Q: A tyrosine stands on a loop at the edge of a largely helical site on our target, a prophage protein from Gammaproteobacteria. An 86-residue minibinder is the starting design against it.

Target: MRDIYHELVKATTDFKNLTDEELAKSSDVYASGAFAITSALTLIGNLALDATDAEGYADEDARRDLILVSHVLQHLPRMAQALNQSSESADHVRAKRDNNREA

Starting binder: MSKIEKVIEFFKENGIKLSEEDIEILRKIEESENPVEIFDILYEILERIVEENPDIEPLDIFEGIVLLAELAWEKAERILEKRKKQ

Computed backbone of the complex, before any changes:
């Protein structure tokens, strides 16, 4: 697998130059993206289960659909994980700044 | 025909109702240069399509939704590859 997900994390870790407001926005945007991905995966799973009840669902169509789902499952969870890590990184920078100001 | 237009035609051929607004939202996936935005758009449009088609058999909508999800991650991956080369 190409390390494209690692590149997402690297591209979003230059938070040192962002204000607290910009970090909070970035954190929210990344968390929203991760939530969107996991929600889409849940929807796909529910529809896949419901589809097994379809009359006339031929074995060859089910095999094709399983291949399609396998591609989604290989990639989307890892993107969601990267987005969550980026959101947590932004939150961590903000937390360190808050601690320094209190000192 | 673009990949998003093929997905739109797939939905229409399977009897899935798509409003003009839905089609505009789908095209934003191809136009976006922000990988996070792509996934927000993906979830938004998936919810809209399912809500607007409550009587559609799950199999008829399921395959289109999976194809759309695959298109979204492929687009996001292409954007990230461009950024790596910069």
């Amino acid at each position: 697998m190409r390390d494209i997900y690692h590149e997402l994390v690297k591209a979003t870790t230059d938070f040192k130059n962002l204000t607290d407001e910009e970090l909070a926005k970035s954190s929210d945007v990344y968390a929203s993206g991760a939530f969107a991905i996991t929600s889409a995966l849940t929807l796909i799973g529910n529809l896949a289960l419901d589809a097994t009840d379809a009359e006339g669902y031929a074995d060859e169509d089910a095999r094709r659909d399983l291949i399609l789902v396998s591609h989604v499952l290989q990639h989307l969870p890892r993107m969601a994980q990267a987005l969550n890590q980026s959101s947590e990184s932004a939150d961590h920078v903000r937390a360190k700044r808050d601690n320094n100001r209190e000192a | 025909m673009s990949k998003i237009e093929k997905v739109i035609e797939f939905f229409k051929e399977n009897g899935i109702k798509l409003s003009e607004e839905d089609i505009e939202i789908l095209r934003k996936i191809e136009e976006s240069e922000n990988p996070v935005e792509i996934f927000d758009i993906l979830y938004e449009i998936l919810e809209r399509i399912v809500e607007e088609n409550p009587d559609i058999e799950p199999l008829d909508i399921f395959e289109g939704i999976v194809l759309l999800a695959e298109l979204a991650w492929e687009k996001a991956e292409r954007i990230l590859e461009k950024r790596k080369k910069q």

How do the two meet?

A: Binder helices 3 and 4 lie against a mostly hydrophobic surface, with that tyrosine, the target's Y57, at one end. All structures and all gains or losses in binding here are computed predictions, unconfirmed by experiment. Each trial edits the best design so far, the incumbent.

Q: What does F62L/A69L/A76S do in helix 4?

A: It ranks lower than the start, and no reliable pose emerges. In the starting binder, F62 packs against the target's L47, A48, D65 and V69, A69 grazes I44, V72 and L76, and A76 rests on M79. Losing the ring, crowding position 69 or adding a hydroxyl beside methionine could each be responsible.

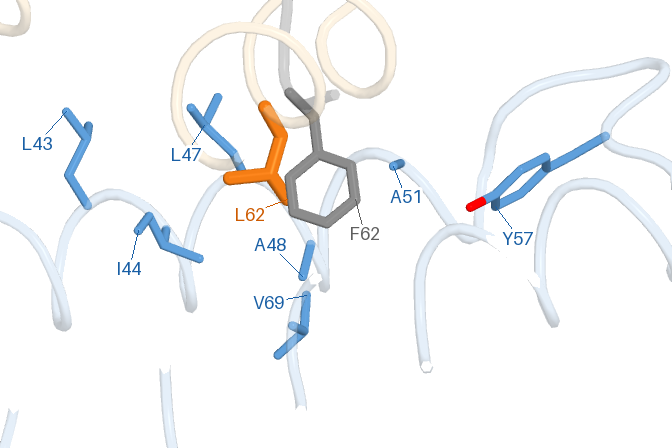
F62L laid onto the earlier pose near target L47, A48 and V69, with the old side chain gray, the new one orange and target residues blue. Dashes in these pictures mark polar contacts in a single prediction; the discussion ignores those that don't recur across predictions.

Q: And V36N/E81Y?

A: The pair is predicted to be damaging, leaving the binder's placement uncertain. Binder V36, in helix 3, had packed on the target's V29 and Y30, and E81, in helix 4, on I4. A polar amide may suit valine's greasy spot poorly, though the tyrosine could also be at fault.

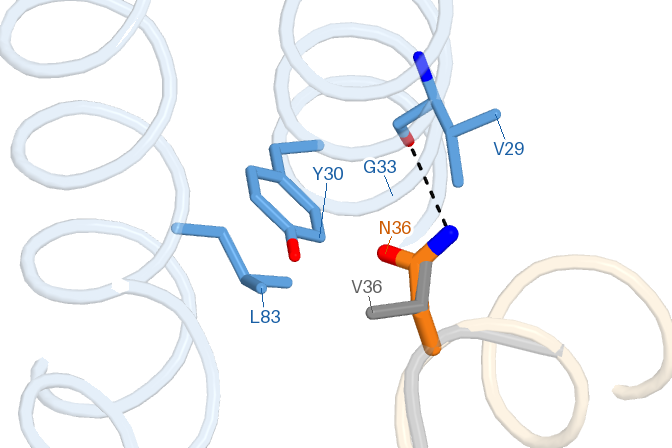
V36N with target V29, Y30 and G33.

Q: How does D40E/K84E fare?

A: It ranks higher and becomes the incumbent. In helix 3, the longer acid keeps the hydrogen bond to target S32. At the end of helix 4, K84 had leaned on target E7, whereas glutamate finds no steady partner. Binder F62 also gains target A51, but these contacts don't clearly explain the improvement.

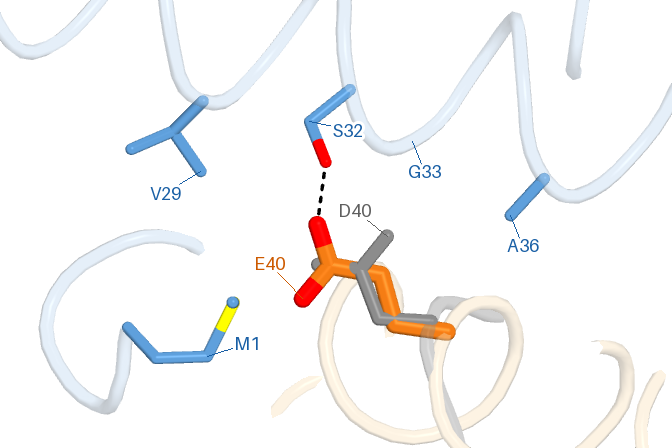
D40E beside target S32, G33 and A36.

Q: What about P35L, at the start of helix 3?

A: P35L is computed to be favorable and is carried forward. Proline made no lasting contact, while leucine reaches the target's L8. The longer nonpolar side chain probably helps by covering more hydrophobic surface.

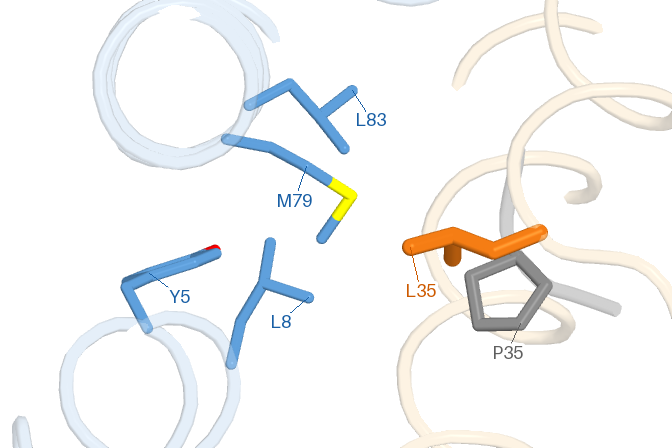
P35L among target Y5, L8, M79 and L83.

Q: And L42A, further along that helix?

A: This edit ranks lower. Leucine only brushed target A40, and alanine has no steady contact. Binder V66 gains target I44, but binder L46 loses A40 and L43. L42 may therefore support its neighbors' packing despite touching so little itself.

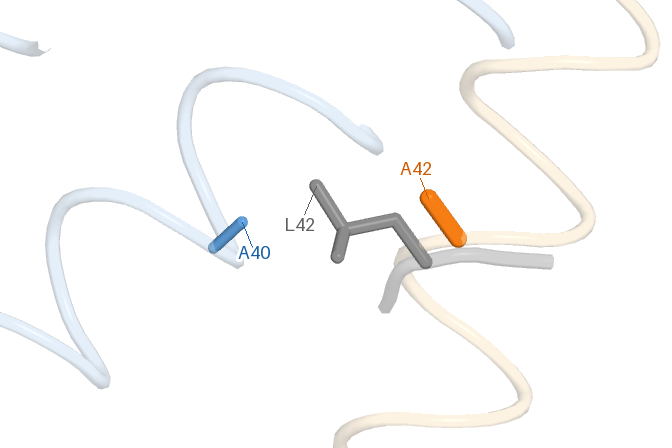
L42A opposite target A40.

Q: What comes of I65V in helix 4?

A: It is predicted to be advantageous, giving a new incumbent. Isoleucine packed on target L43 and I44; valine packs on I44 and L47. Binder V50 and I61 also reach L47, although binder E70 loses its hydrogen bond to target H71. Removing a methyl group seems to let the helices settle around L47.

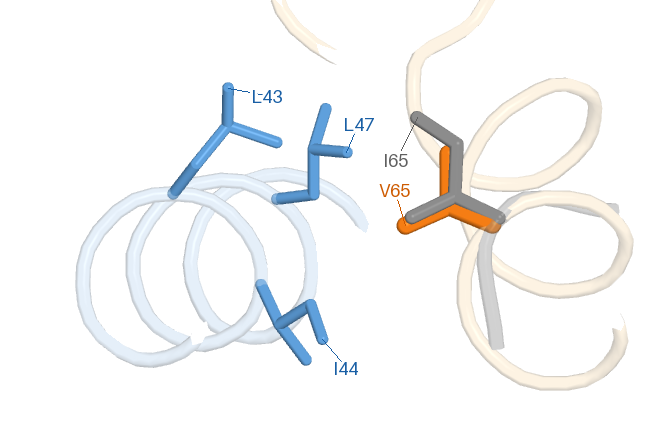
I65V with target L43, I44 and L47.

Q: And V36Y/P58M?

A: The design ranks far lower, with no trustworthy pose. Binder V36 had sat against target V29, and P58, at the start of helix 4, against D50. Tyrosine may be too bulky there, or proline's rigidity may be missed.

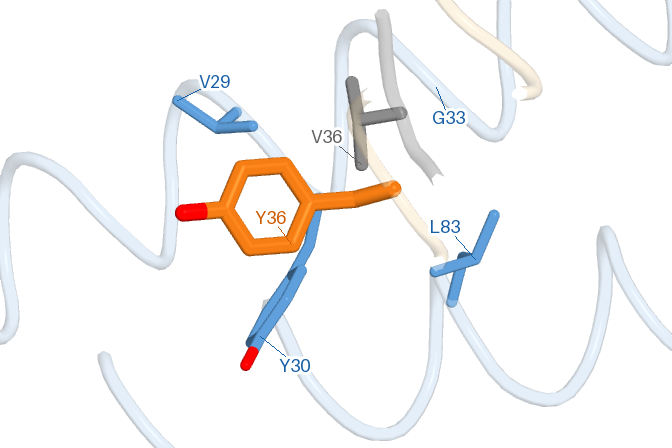
V36Y near target V29, Y30 and G33.

Q: What does E81D do?

A: It is predicted to be tolerated, ranking about level, so E81 stays. Glutamate packed on target R2 and formed a salt bridge with it; the shorter aspartate hardly reaches. Binder V50 also loses target L47. Apparently that salt bridge counts for little.

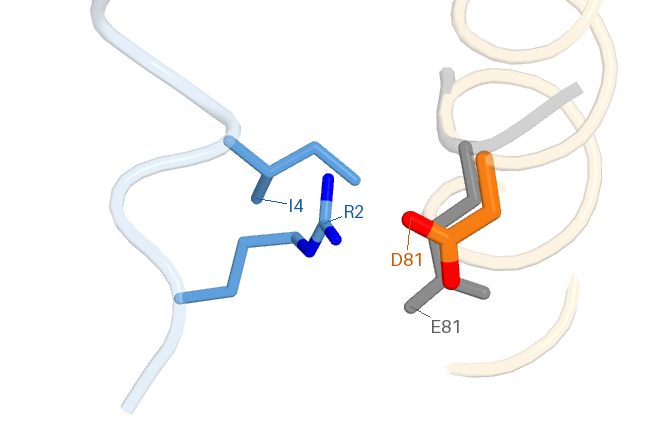
E81D beside target R2 and I4.

Q: How about E40N/E47L/F62K?

A: The combination is computed to be strongly unfavorable and yields no dependable pose. In the incumbent, E40 hydrogen-bonds to target S32, E47 in helix 3 skims L43, and F62 fills the space among L47, A48, A51, D65 and V69. Burying lysine's charge there is a plausible cause, though it isn't isolated.

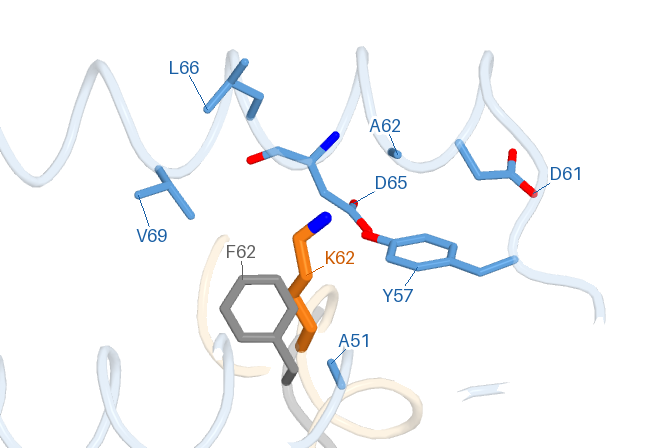
F62K laid onto the earlier pose near target A51, Y57, D65 and V69.

Q: And V36M/E70H/E84R?

A: It ranks much lower. Methionine extends from target V29 to Y30 and L83, and histidine, in helix 4, packs on target H71, which glutamate only grazed. Position 84 swaps one like-charge neighbor, target E7, for another, R2, and binder E81 loses its bridge to R2. Binder F39 shifts from target L76 to L83. Repulsion or displaced packing may outweigh the added contacts.

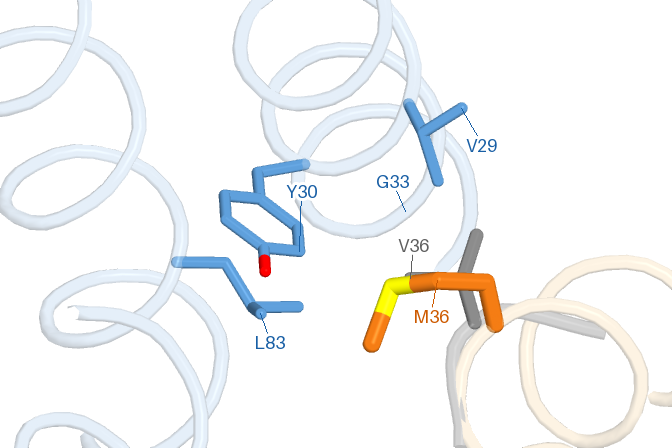
V36M with target V29, Y30 and L83.

Q: What happens with L59K/W73D/E77I, all in helix 4?

A: The set is computed to be favorable, and all three edits enter the incumbent. L59 packed on target A51, A54 and Y57; lysine lies along the loop at G56 and Y57. D73 keeps tryptophan's contacts with target H75 and L76, adds V72 and hydrogen-bonds to H75. I77 packs on target I4, H75 and M79, where glutamate made only glancing contact. Binder L80 gains target Y5 and binder R83 gains E7, while E81's bridge to R2 goes. An acid facing histidine and a hydrophobe facing hydrophobes both make sense, but no edit can take sole credit.

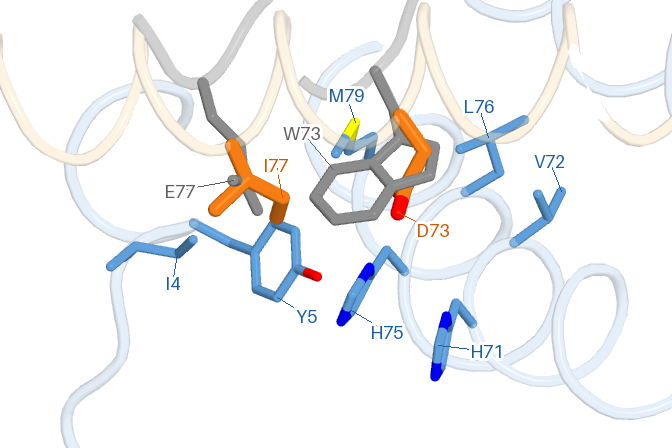
W73D and E77I with target I4, V72, H75, L76 and M79.

Q: And V36A/F39Q in helix 3?

A: These edits are predicted to be severely damaging, and the pose becomes uncertain. Binder V36 had covered target V29 and G33, and F39 had packed on I37, L76 and M79. Shrinking one and making the other polar probably strips much of the hydrophobic contact from this end.

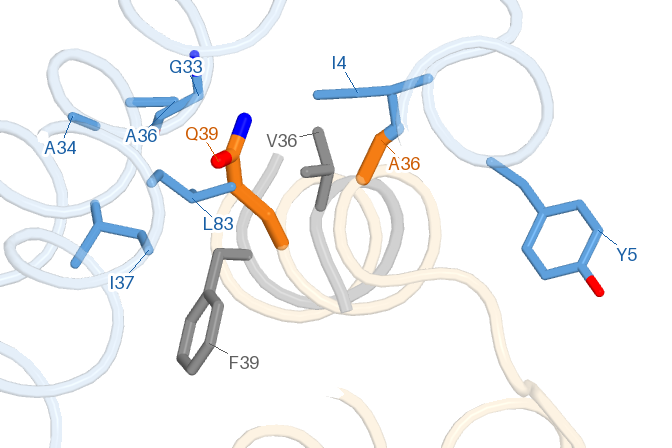
F39Q and V36A near target G33, A36, I37 and L83.

Q: What about E40L/K59R/D73G?

A: It ranks far below the incumbent. Leucine touches target S32 but cannot hydrogen-bond to it, and glycine gives up the bond to H75, scarcely touching L76 and M79. Arginine packs on target A51 and Y57 and bonds to the backbone of G56. That gain seemingly fails to offset the lost bonds, weakened packing elsewhere and glycine's tendency to loosen a helix.

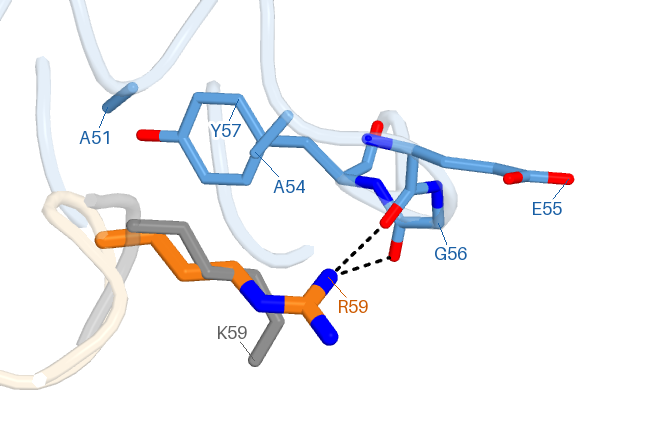
K59R beside target A51, G56 and Y57.

Q: And P58Y?

A: The edit is computed to be unfavorable. Tyrosine packs on target D50 as proline did, but binder V36 loses target G33, Y43 loses A40 and D73 loses V72. Such distant losses suggest that replacing the compact proline shifts the whole binder.

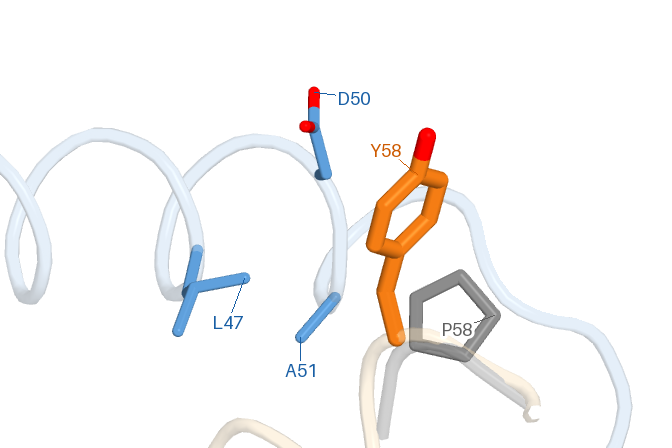
P58Y with target L47, D50 and A51.

Q: How does F62V/A69K do?

A: It ranks far lower, with no convincing pose. Binder F62 had packed on target L47, A48, A51 and V69, while A69 lay just within reach of I44 and V72. Valine probably leaves a cavity, and lysine brings bulk and charge to a nonpolar spot.

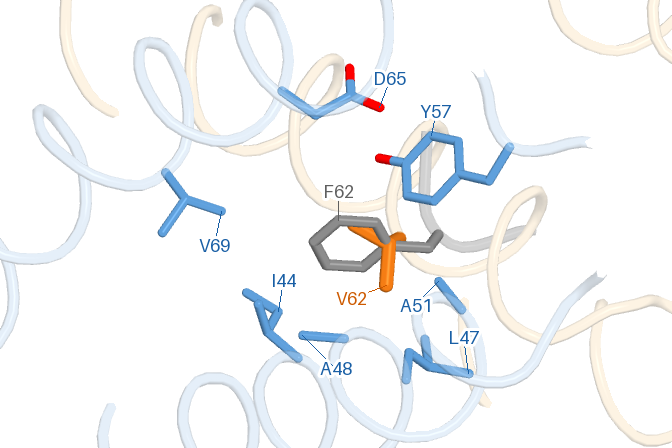
F62V laid onto the earlier pose among target L47, A48, A51 and V69.

Q: And F62V/D73V?

A: This pair is predicted to be damaging. Of the ring's target partners, V62 retains only A48. V73 still touches target H75 and L76 but loses V72 and the hydrogen bond. Contacts elsewhere reshuffle, with binder I77 leaving target I4. Either edit could account for the drop.

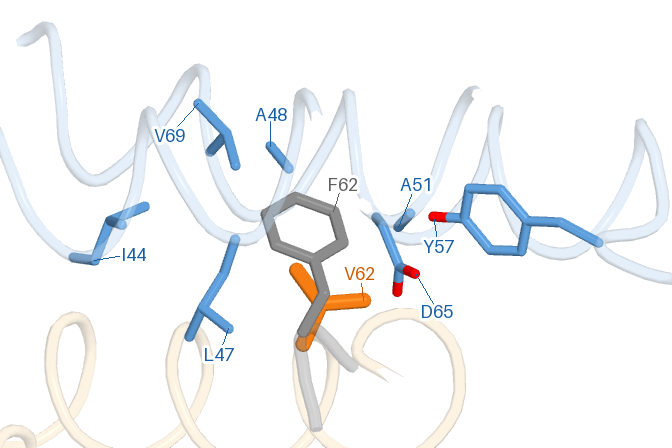
F62V with target L47, A48, A51 and V69.

Q: What of E40Q/L42F/A76K?

A: It is computed to be highly unfavorable, and the binder finds no reliable placement. Binder E40 had bonded to target S32, L42 had brushed A40, and A76 had rested on M79. Glutamine drops the charge, while phenylalanine and lysine may overfill their spaces; the effects cannot be separated.

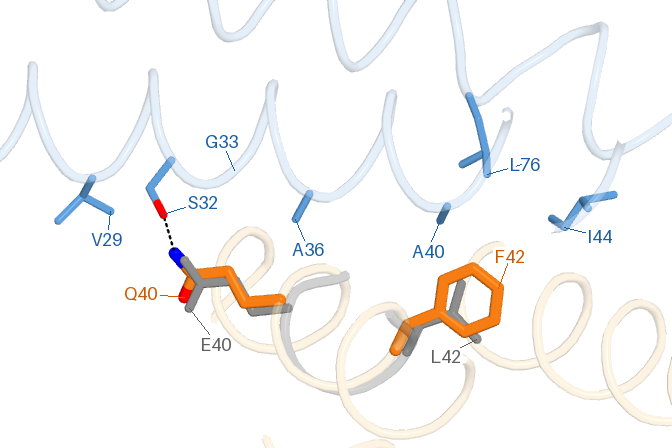
E40Q and L42F near target S32, A36 and A40.

Q: And E40D?

A: It is predicted to be tolerated, with essentially no change, so E40 remains. Both acids hydrogen-bond to target S32, so length seems to matter little. That hints that K84E drove the earlier paired gain, although the surrounding design has since changed.

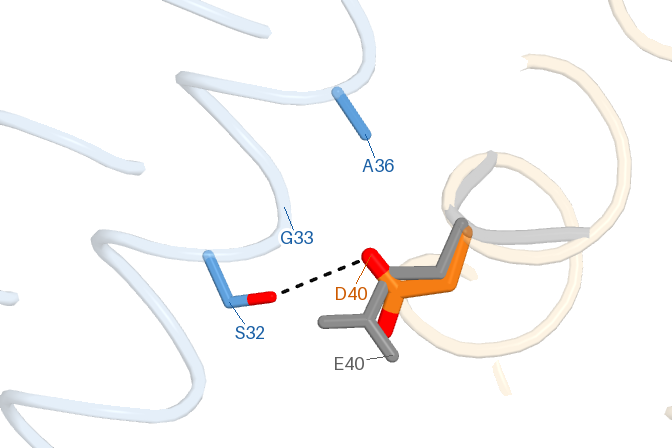
E40D beside target S32, G33 and A36.

Q: Which design is best overall?

A: The one carrying P35L/D40E/L59K/I65V/W73D/E77I/K84E. It ranks far higher than the start and has a confidently predicted interface, in which binder E84 forms a salt bridge with target R2.

Final binder: MSKIEKVIEFFKENGIKLSEEDIEILRKIEESENLVEIFEILYEILERIVEENPDIEPKDIFEGVVLLAELADEKAIRILEKREKQ

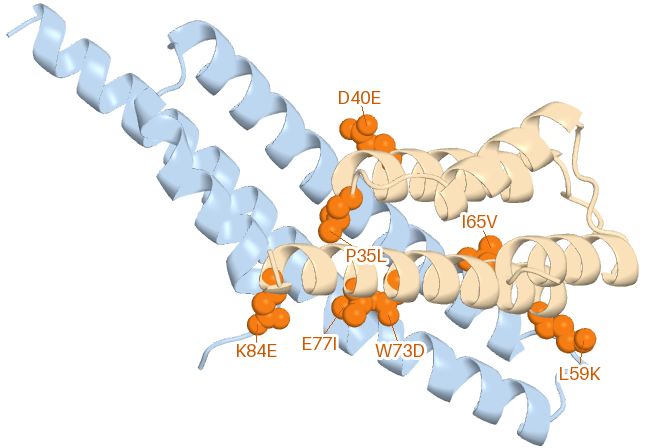
The final complex, with the target pale blue, the binder pale orange and side chains that differ from the start as orange spheres.

Q: What does this target want from a binder?

A: The predictions favor a well-fitted hydrophobic face. On binder helix 3, that means leucine at 35 for target L8, compact valine at 36 for V29 and G33, phenylalanine at 39 for I37, L76 and M79, and a supporting leucine at 42. On helix 4, it means proline at 58, phenylalanine at 62 and valine at 65 around target L47, small alanines at 69 and 76, and I77 and L80 over target I4 and M79.

Among polar residues, the predictions favor either acid at binder position 40 for target S32, aspartate at 73 for H75, lysine at 59 along the Y57 loop and glutamate at 84 near R2.

They disfavor shrinking the phenylalanines, trimming L42, putting bulk at 36 or 58, and pushing charge into the nonpolar face at 62, 69 or 76. The evidence is firmest for positions 35, 42, 58 and 65, where the gain or loss comes from a lone edit; most other preferences are inferred from combined edits.